Fitting a helical minibinder to translation initiation factor 5A

This site posed a problem of mixed chemistry: a binder had to cover exposed phenylalanine, methionine and isoleucine side chains on a set of strands while accommodating the backbone groups and acidic loops beside them. The target was translation initiation factor 5A from Methanosarcina acetivorans, and the binder was a three-helix protein of 76 residues. All structures and binding effects described here were computed, not measured.

Target sequence: MKQQVEVKDLKEGKYVIIDDEACVIKSISKSKPGKHGAAKARVEAIGLFDNQKRSYIGSVANKIYVPIVERKSAQVISITGDIAQLMDMGDFSTFEIVIPDEYKDKVKEGEEVSYITALGKIKLDIRT

Starting binder: GLLSEEEQEALMREAAANLYLFILSGSEAVRRRAQRRVKENVREARRRMTRRDFRRFLREFRRIQRALRRLRRALQ

At the start, binder residues L19, F22, Q35, V38, K39, F61 and Q65 surrounded target F92. Binder V42 lay against target M87 and M89, and arginines formed salt bridges with target E109 and E112. Each round substituted binder residues in the reference, meaning the best design so far, and was judged against it. Below, residues numbered 75 or higher belong to the target, and the rest to the binder.

Round 1. F to H at position 54 and F to Y at position 61: a far worse binder, by prediction. On helix 3, F54 had rested against target Q75 and G110, whereas H54 only grazed Q75. Y61 still met target M87 and F92, but V42 and R43 lost contact with target M89. Both substitutions added polarity, though neither could be blamed alone. The start remained the reference.

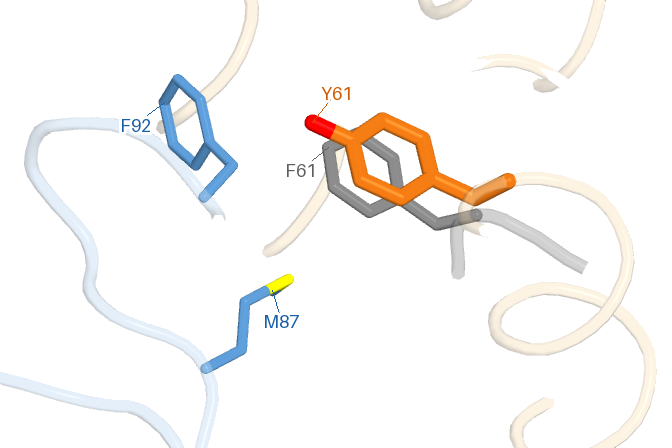
F to Y at position 61, with the old side chain gray, the new one orange, and target M87 and F92 blue. In every panel, a dashed line is a polar contact in that particular model; the discussion ignores those that don't recur across predictions.

Round 2. According to the model, R to N at positions 46 and 69 likely had no effect on binding. Position 46 exchanged a salt bridge with target E112 for hydrogen bonds to Q75 and the G110 backbone, while position 69 lost its bond to the target D91 backbone. Gains may have offset losses, and neither substitution was kept.

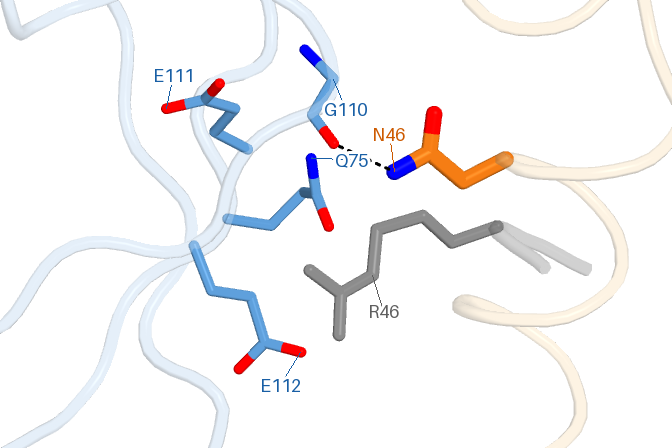
R to N at position 46, beside target Q75, G110 and E112.

Round 3. V to E at position 30, V to I at 42, R to Q at 62 and Q to R at 65 were expected to improve binding. On helix 2, the larger I42 reached target F92 as well as M87 and M89. Q62 bonded to the target F92 backbone in place of Q85, and R65 added a bond to the D91 backbone, which R69 released, and contact with S93. Position 30 had no lasting contact. Closer enclosure of F92 may have helped, and this variant became the reference.

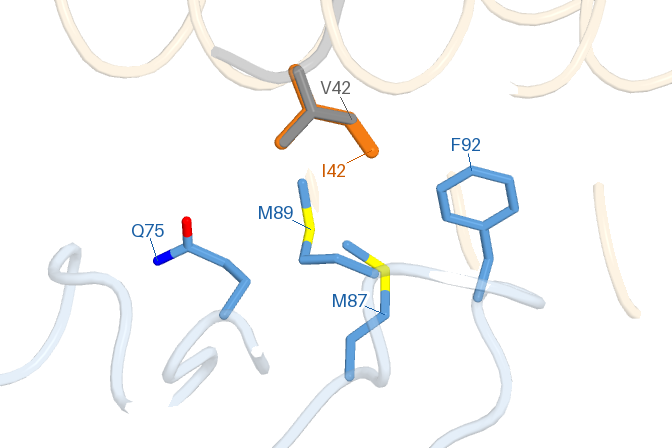
V to I at position 42, with target M87, M89 and F92.

Round 4. With Y to R at position 20, F to L at 54, R to L at 55 and L to N at 58, predicted affinity was lower than the reference's. L54 hardly reached the target, and L55 gave up the E109 salt bridge to lie on I77. N58 bonded to target Q75 but set a polar amide against nonpolar I77, a possible cost. Position 20 was outside the interface. The variant was dropped.

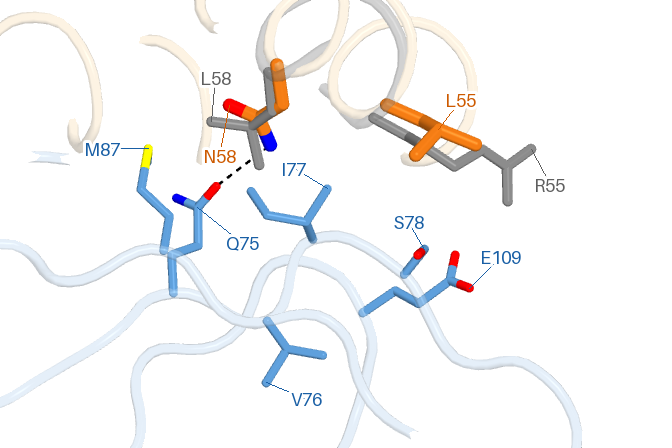
L to N at position 58 and R to L at 55, near target Q75, I77 and E109.

Round 5. A to R at position 29, I to V at 42, Q to R at 62 and R to Q at 65: a worse binder in the model. Position 42 no longer reached target F92, 62 lost its backbone bond there, and 65 let go of D91 and S93. As position 29 made no lasting contact, this reversal suggested that the three interface substitutions of round 3 mattered as a group. The reference stood.

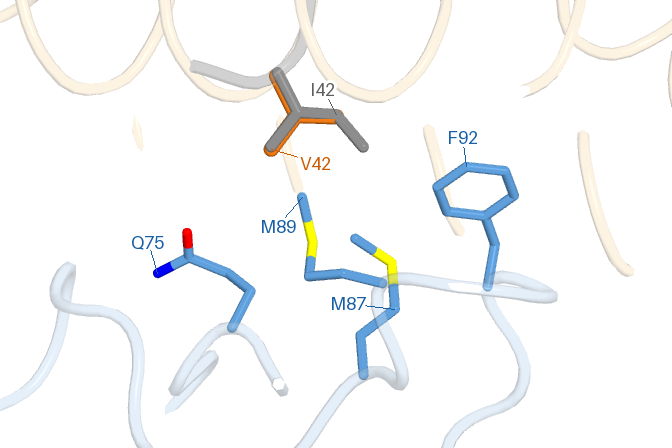
I to V at position 42, with target M87, M89 and F92.

Round 6. The model indicated that Q to N at position 35, R to T at 43, R to N at 46 and R to I at 55 likely left binding unchanged. N35 preserved the bond to the target G90 backbone. The replaced arginines lost their salt bridges to target E112 and E109, although R59 picked up E109. Exposed ion pairs compete with water, which may explain the tolerance. Nothing was carried forward.

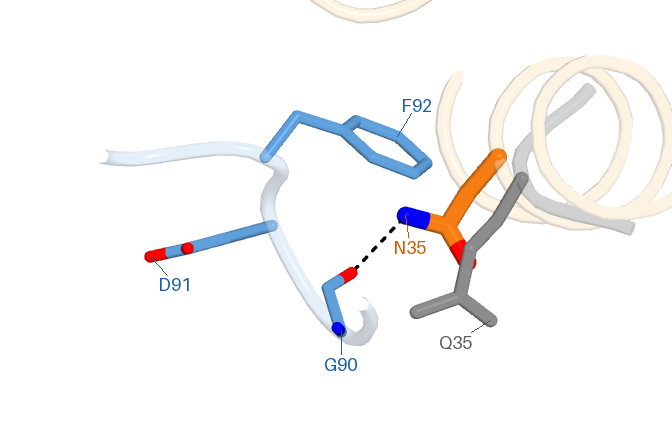
Q to N at position 35, beside target G90, D91 and F92.

Round 7. V to T at position 38, K to R at 39, L to A at 58 and R to P at 66 were expected to leave binding as it was. T38, shaped like valine, still touched target F92, and R39 added a bond to the M89 backbone. A58 kept target I77 but lost Q75, while position 66 had no stable partner. The reference was retained.

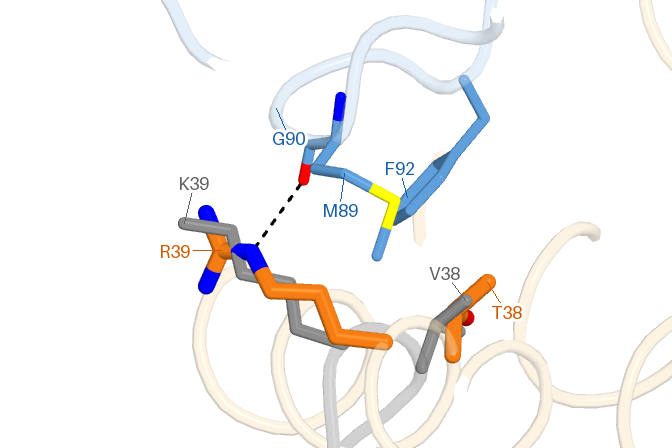
K to R at position 39 and V to T at 38, with target M89, G90 and F92.

Round 8. For R to E at position 32, K to R at 39 and R to H at 65, computed affinity was similar to the reference's. R39 again bonded to the target M89 backbone. H65 held the target D91 backbone, but both it and Q62 lost their bonds to F92. Position 32 stayed clear of the target, and the variant was set aside.

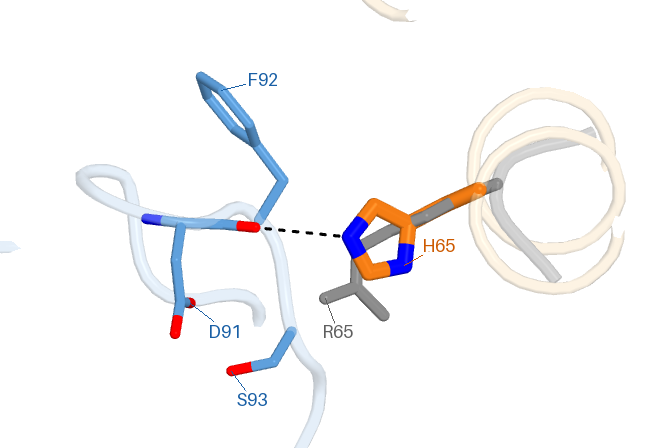
R to H at position 65, with target D91, F92 and S93.

Round 9. Q to L at position 35, R to K at 55, F to I at 61 and R to E at 65: no predicted change in binding. L35 and E65 stayed against target F92 without their predecessors' hydrogen bonds, suggesting that those bonds were dispensable here. K55 conserved the salt bridge to target E109, and I61 touched only M87. None was adopted.

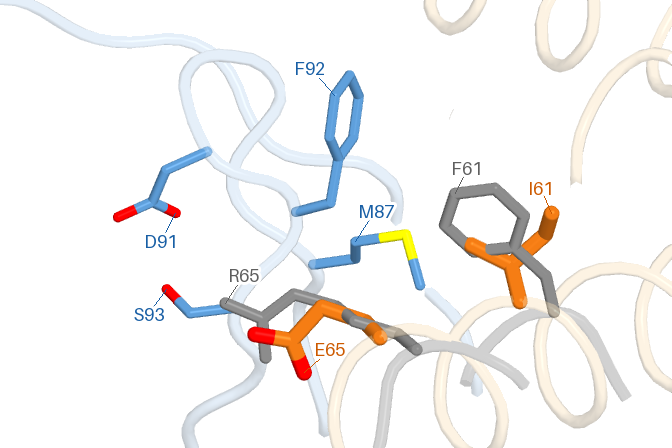
R to E at position 65 and F to I at 61, near target M87, D91 and F92.

Round 10. By the model's account, R to Y at position 59, F to E at 61 and Q to M at 62 likely made no difference to binding. E61 abandoned target F92 and scarcely met M87, while M62 retained only T94. Y59 kept a bond to target S78, added one to Q85 and leaned on I77, perhaps compensating. The reference stayed in place.

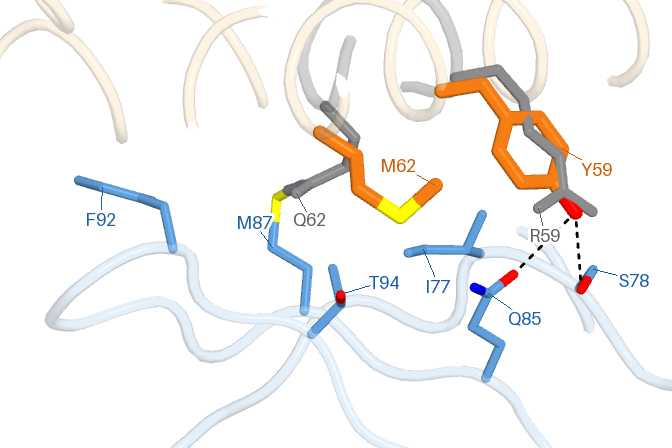
Q to M at position 62 and R to Y at 59, with target I77, S78, Q85 and T94.

Round 11. Q to R at position 62 and R to H at 65 were expected to leave binding unaltered. Both positions lost their bonds to the target F92 backbone, but R62 found I77 and Q85, and H65 still engaged D91 and covered F92. The exchange appeared even and was not kept.

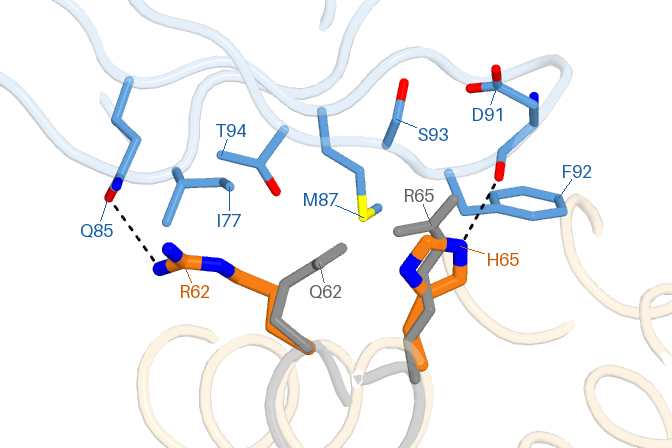
R to H at position 65 and Q to R at 62, near target I77, Q85, D91 and F92.

Round 12. With T to S at position 50 and R to H at 65, modelled affinity was close to that of the reference, which remained. Loop position 50 made no lasting contact. H65 bonded to the target D91 backbone and lay against F92 and S93, so histidine apparently covered much of arginine's role.

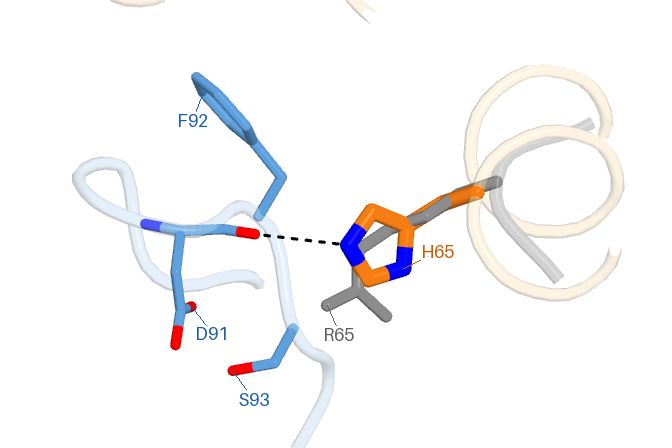
R to H at position 65, beside target D91, F92 and S93.

Round 13. G to P at position 26, K to R at 39 and L to A at 58: a slightly better binder, as predicted. R39 added the target M89 backbone bond, and A58 kept I77, which F54 now also reached. P26 had no target partner but may have stiffened its loop. The substitutions at 39 and 58 had brought no gain in different company in round 7, so credit was uncertain. All three entered the reference.

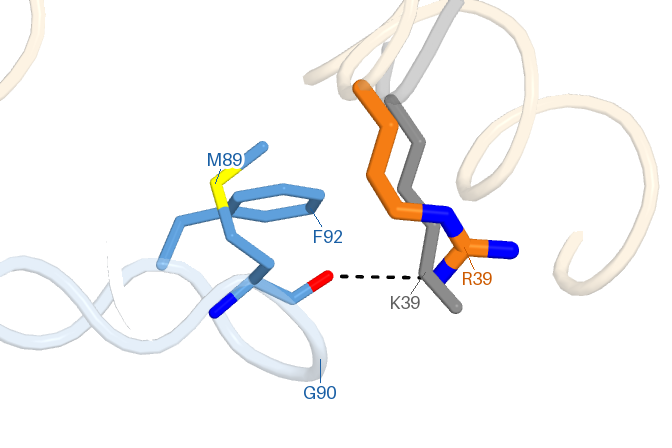
K to R at position 39, with target M89, G90 and F92.

Round 14. The model suggested that I to V at position 64 and R to M at 69 likely had no effect on binding. Neither helix 3 position held on to the target before or after, and contacts elsewhere were undisturbed. The reference was unchanged.

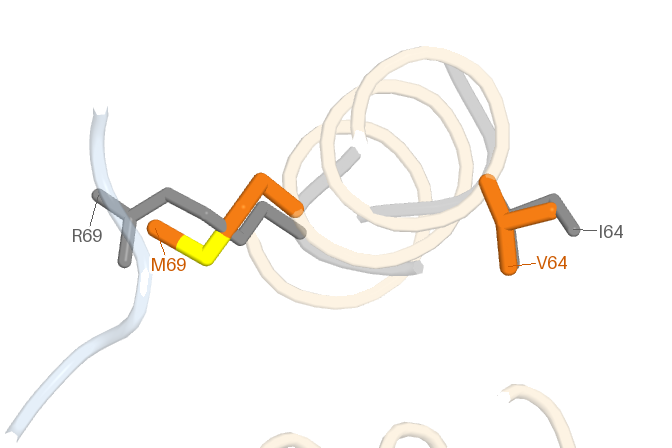
I to V at position 64 and R to M at 69, with no target residue near enough to draw.

Round 15. Q to R at position 62, R to H at 65 and L to A at 71 were expected to keep binding level. R62 stayed on target T94 without the F92 backbone bond, H65 reproduced the arginine's contacts, and position 71 lay off the interface. I42 also slipped from target F92 without evident cost. The variant was not retained.

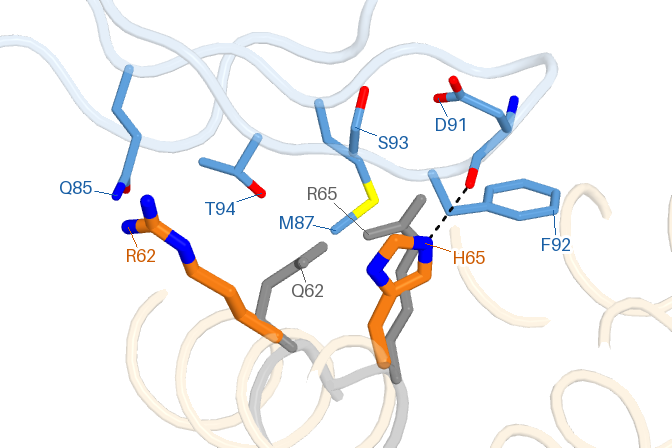
R to H at position 65 and Q to R at 62, with target D91, F92, S93 and T94.

Round 16. For F to Y at position 22, I to F at 42 and F to V at 54, predicted affinity resembled the reference's. On helix 1, Y22 still covered target D91 and F92. F42 kept both target methionines but swapped F92 for Q75, and V54 touched G110 instead of Q75 and I77. The surface seemed to accept redistributed nonpolar bulk, and the reference stood.

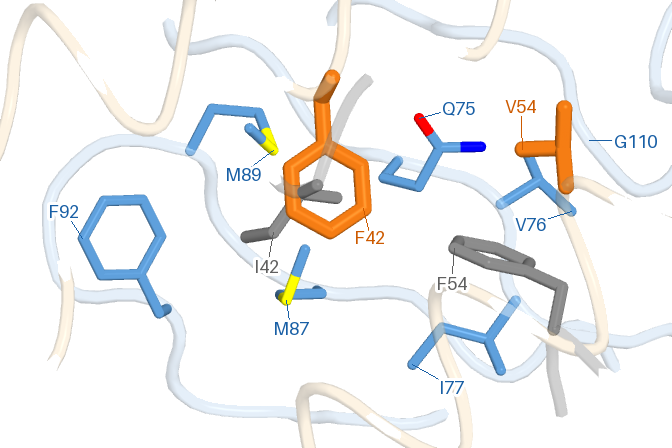
I to F at position 42 and F to V at 54, near target Q75, M87, M89 and G110.

Round 17. L to F at position 3, A to F at 58 and R to H at 65: no change in computed binding. F58 spanned target I77 and M87, but I42 lost M89 and F92, possibly cancelling the benefit. H65 gave up target S93, and position 3 had no stable contact. These substitutions went no further.

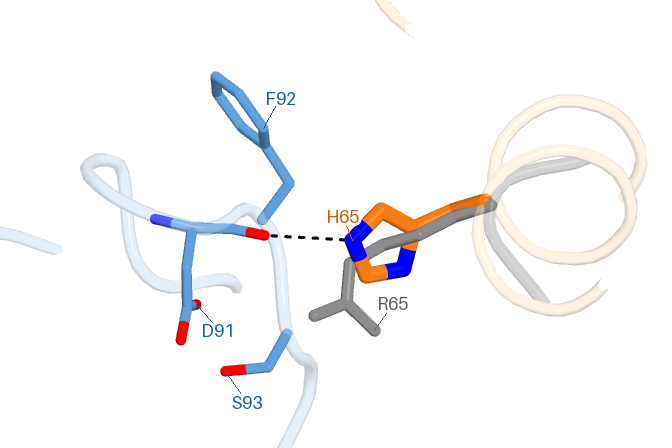
R to H at position 65, near target D91, F92 and S93.

Round 18. According to the model, E to Q at position 7 and R to A at 46 likely enhanced binding slightly. R46 had bonded to target Q75 and the G110 backbone and paired with E112, whereas A46 simply rested on G110. Position 7 had no target partner. The contacts did not explain the gain, and neither substitution was tested alone. Both joined the reference.

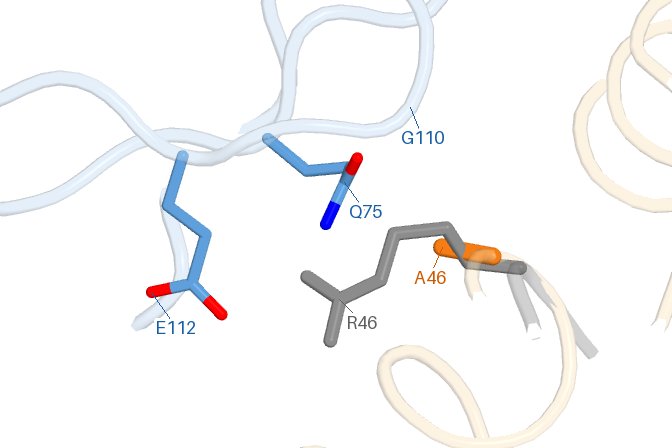
R to A at position 46, with target Q75, G110 and E112.

Round 19. I to V at position 42, F to L at 54 and R to L at 55 were expected to leave binding about the same. V42 lost target F92, L54 kept only I77, and L55 lost the E109 salt bridge. New bonds from R51 to target T80 and the I79 backbone may have compensated. All three had appeared in variants predicted to bind less well, a reminder that a group's outcome need not hold for its members. None was kept.

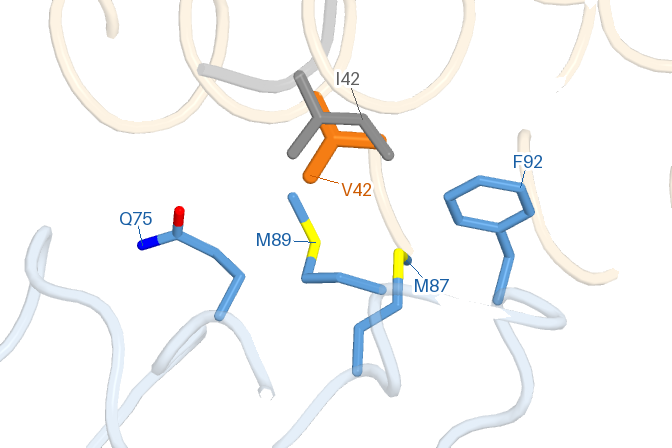
I to V at position 42, beside target Q75, M87, M89 and F92.

The best design overall came from round 18. It combined the substitutions of rounds 3, 13 and 18, had a confidently modelled interface, and was predicted to bind far better than the start.

Final binder: GLLSEEQQEALMREAAANLYLFILSPSEAERRRAQRRVRENIREAARRMTRRDFRRFAREFQRIRRALRRLRRALQ

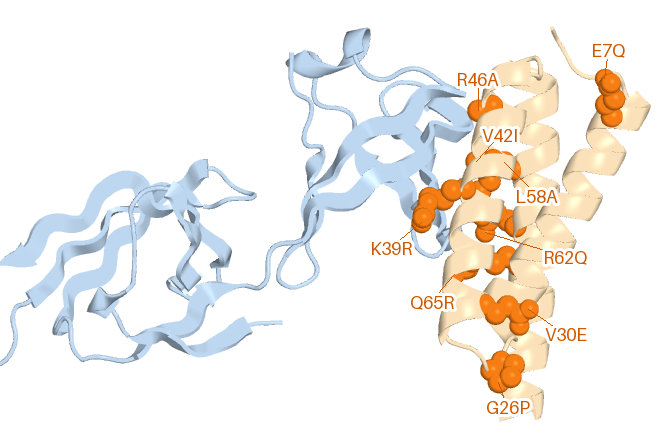
The final complex, with the target pale blue, the binder pale orange, and side chains that differ from the start as orange spheres.

The predictions favored a largely nonpolar cradle for target F92, M87 and M89, built from binder F22, V38, I42 and F61. Around it they favored hydrogen-bond donors facing the target backbone from M89 to F92: Q35, R39, Q62 and R65, with histidine a workable alternative at 65. The best-supported gain belonged to I42, Q62 and R65 together. Near target Q75, I77 and G110, the preferred design placed aromatic F54 alongside small alanines at 46 and 58, while individual salt bridges to target E109 and E112 appeared replaceable.

What the predictions disfavored were combinations: H54 with Y61, polar N58 alongside R20, L54 and L55, and a joint return to V42, R62 and Q65, tested with R29. On balance, they favored keeping binder positions 42, 54 and 58 nonpolar and placing polar side chains where they could reach the target's exposed backbone.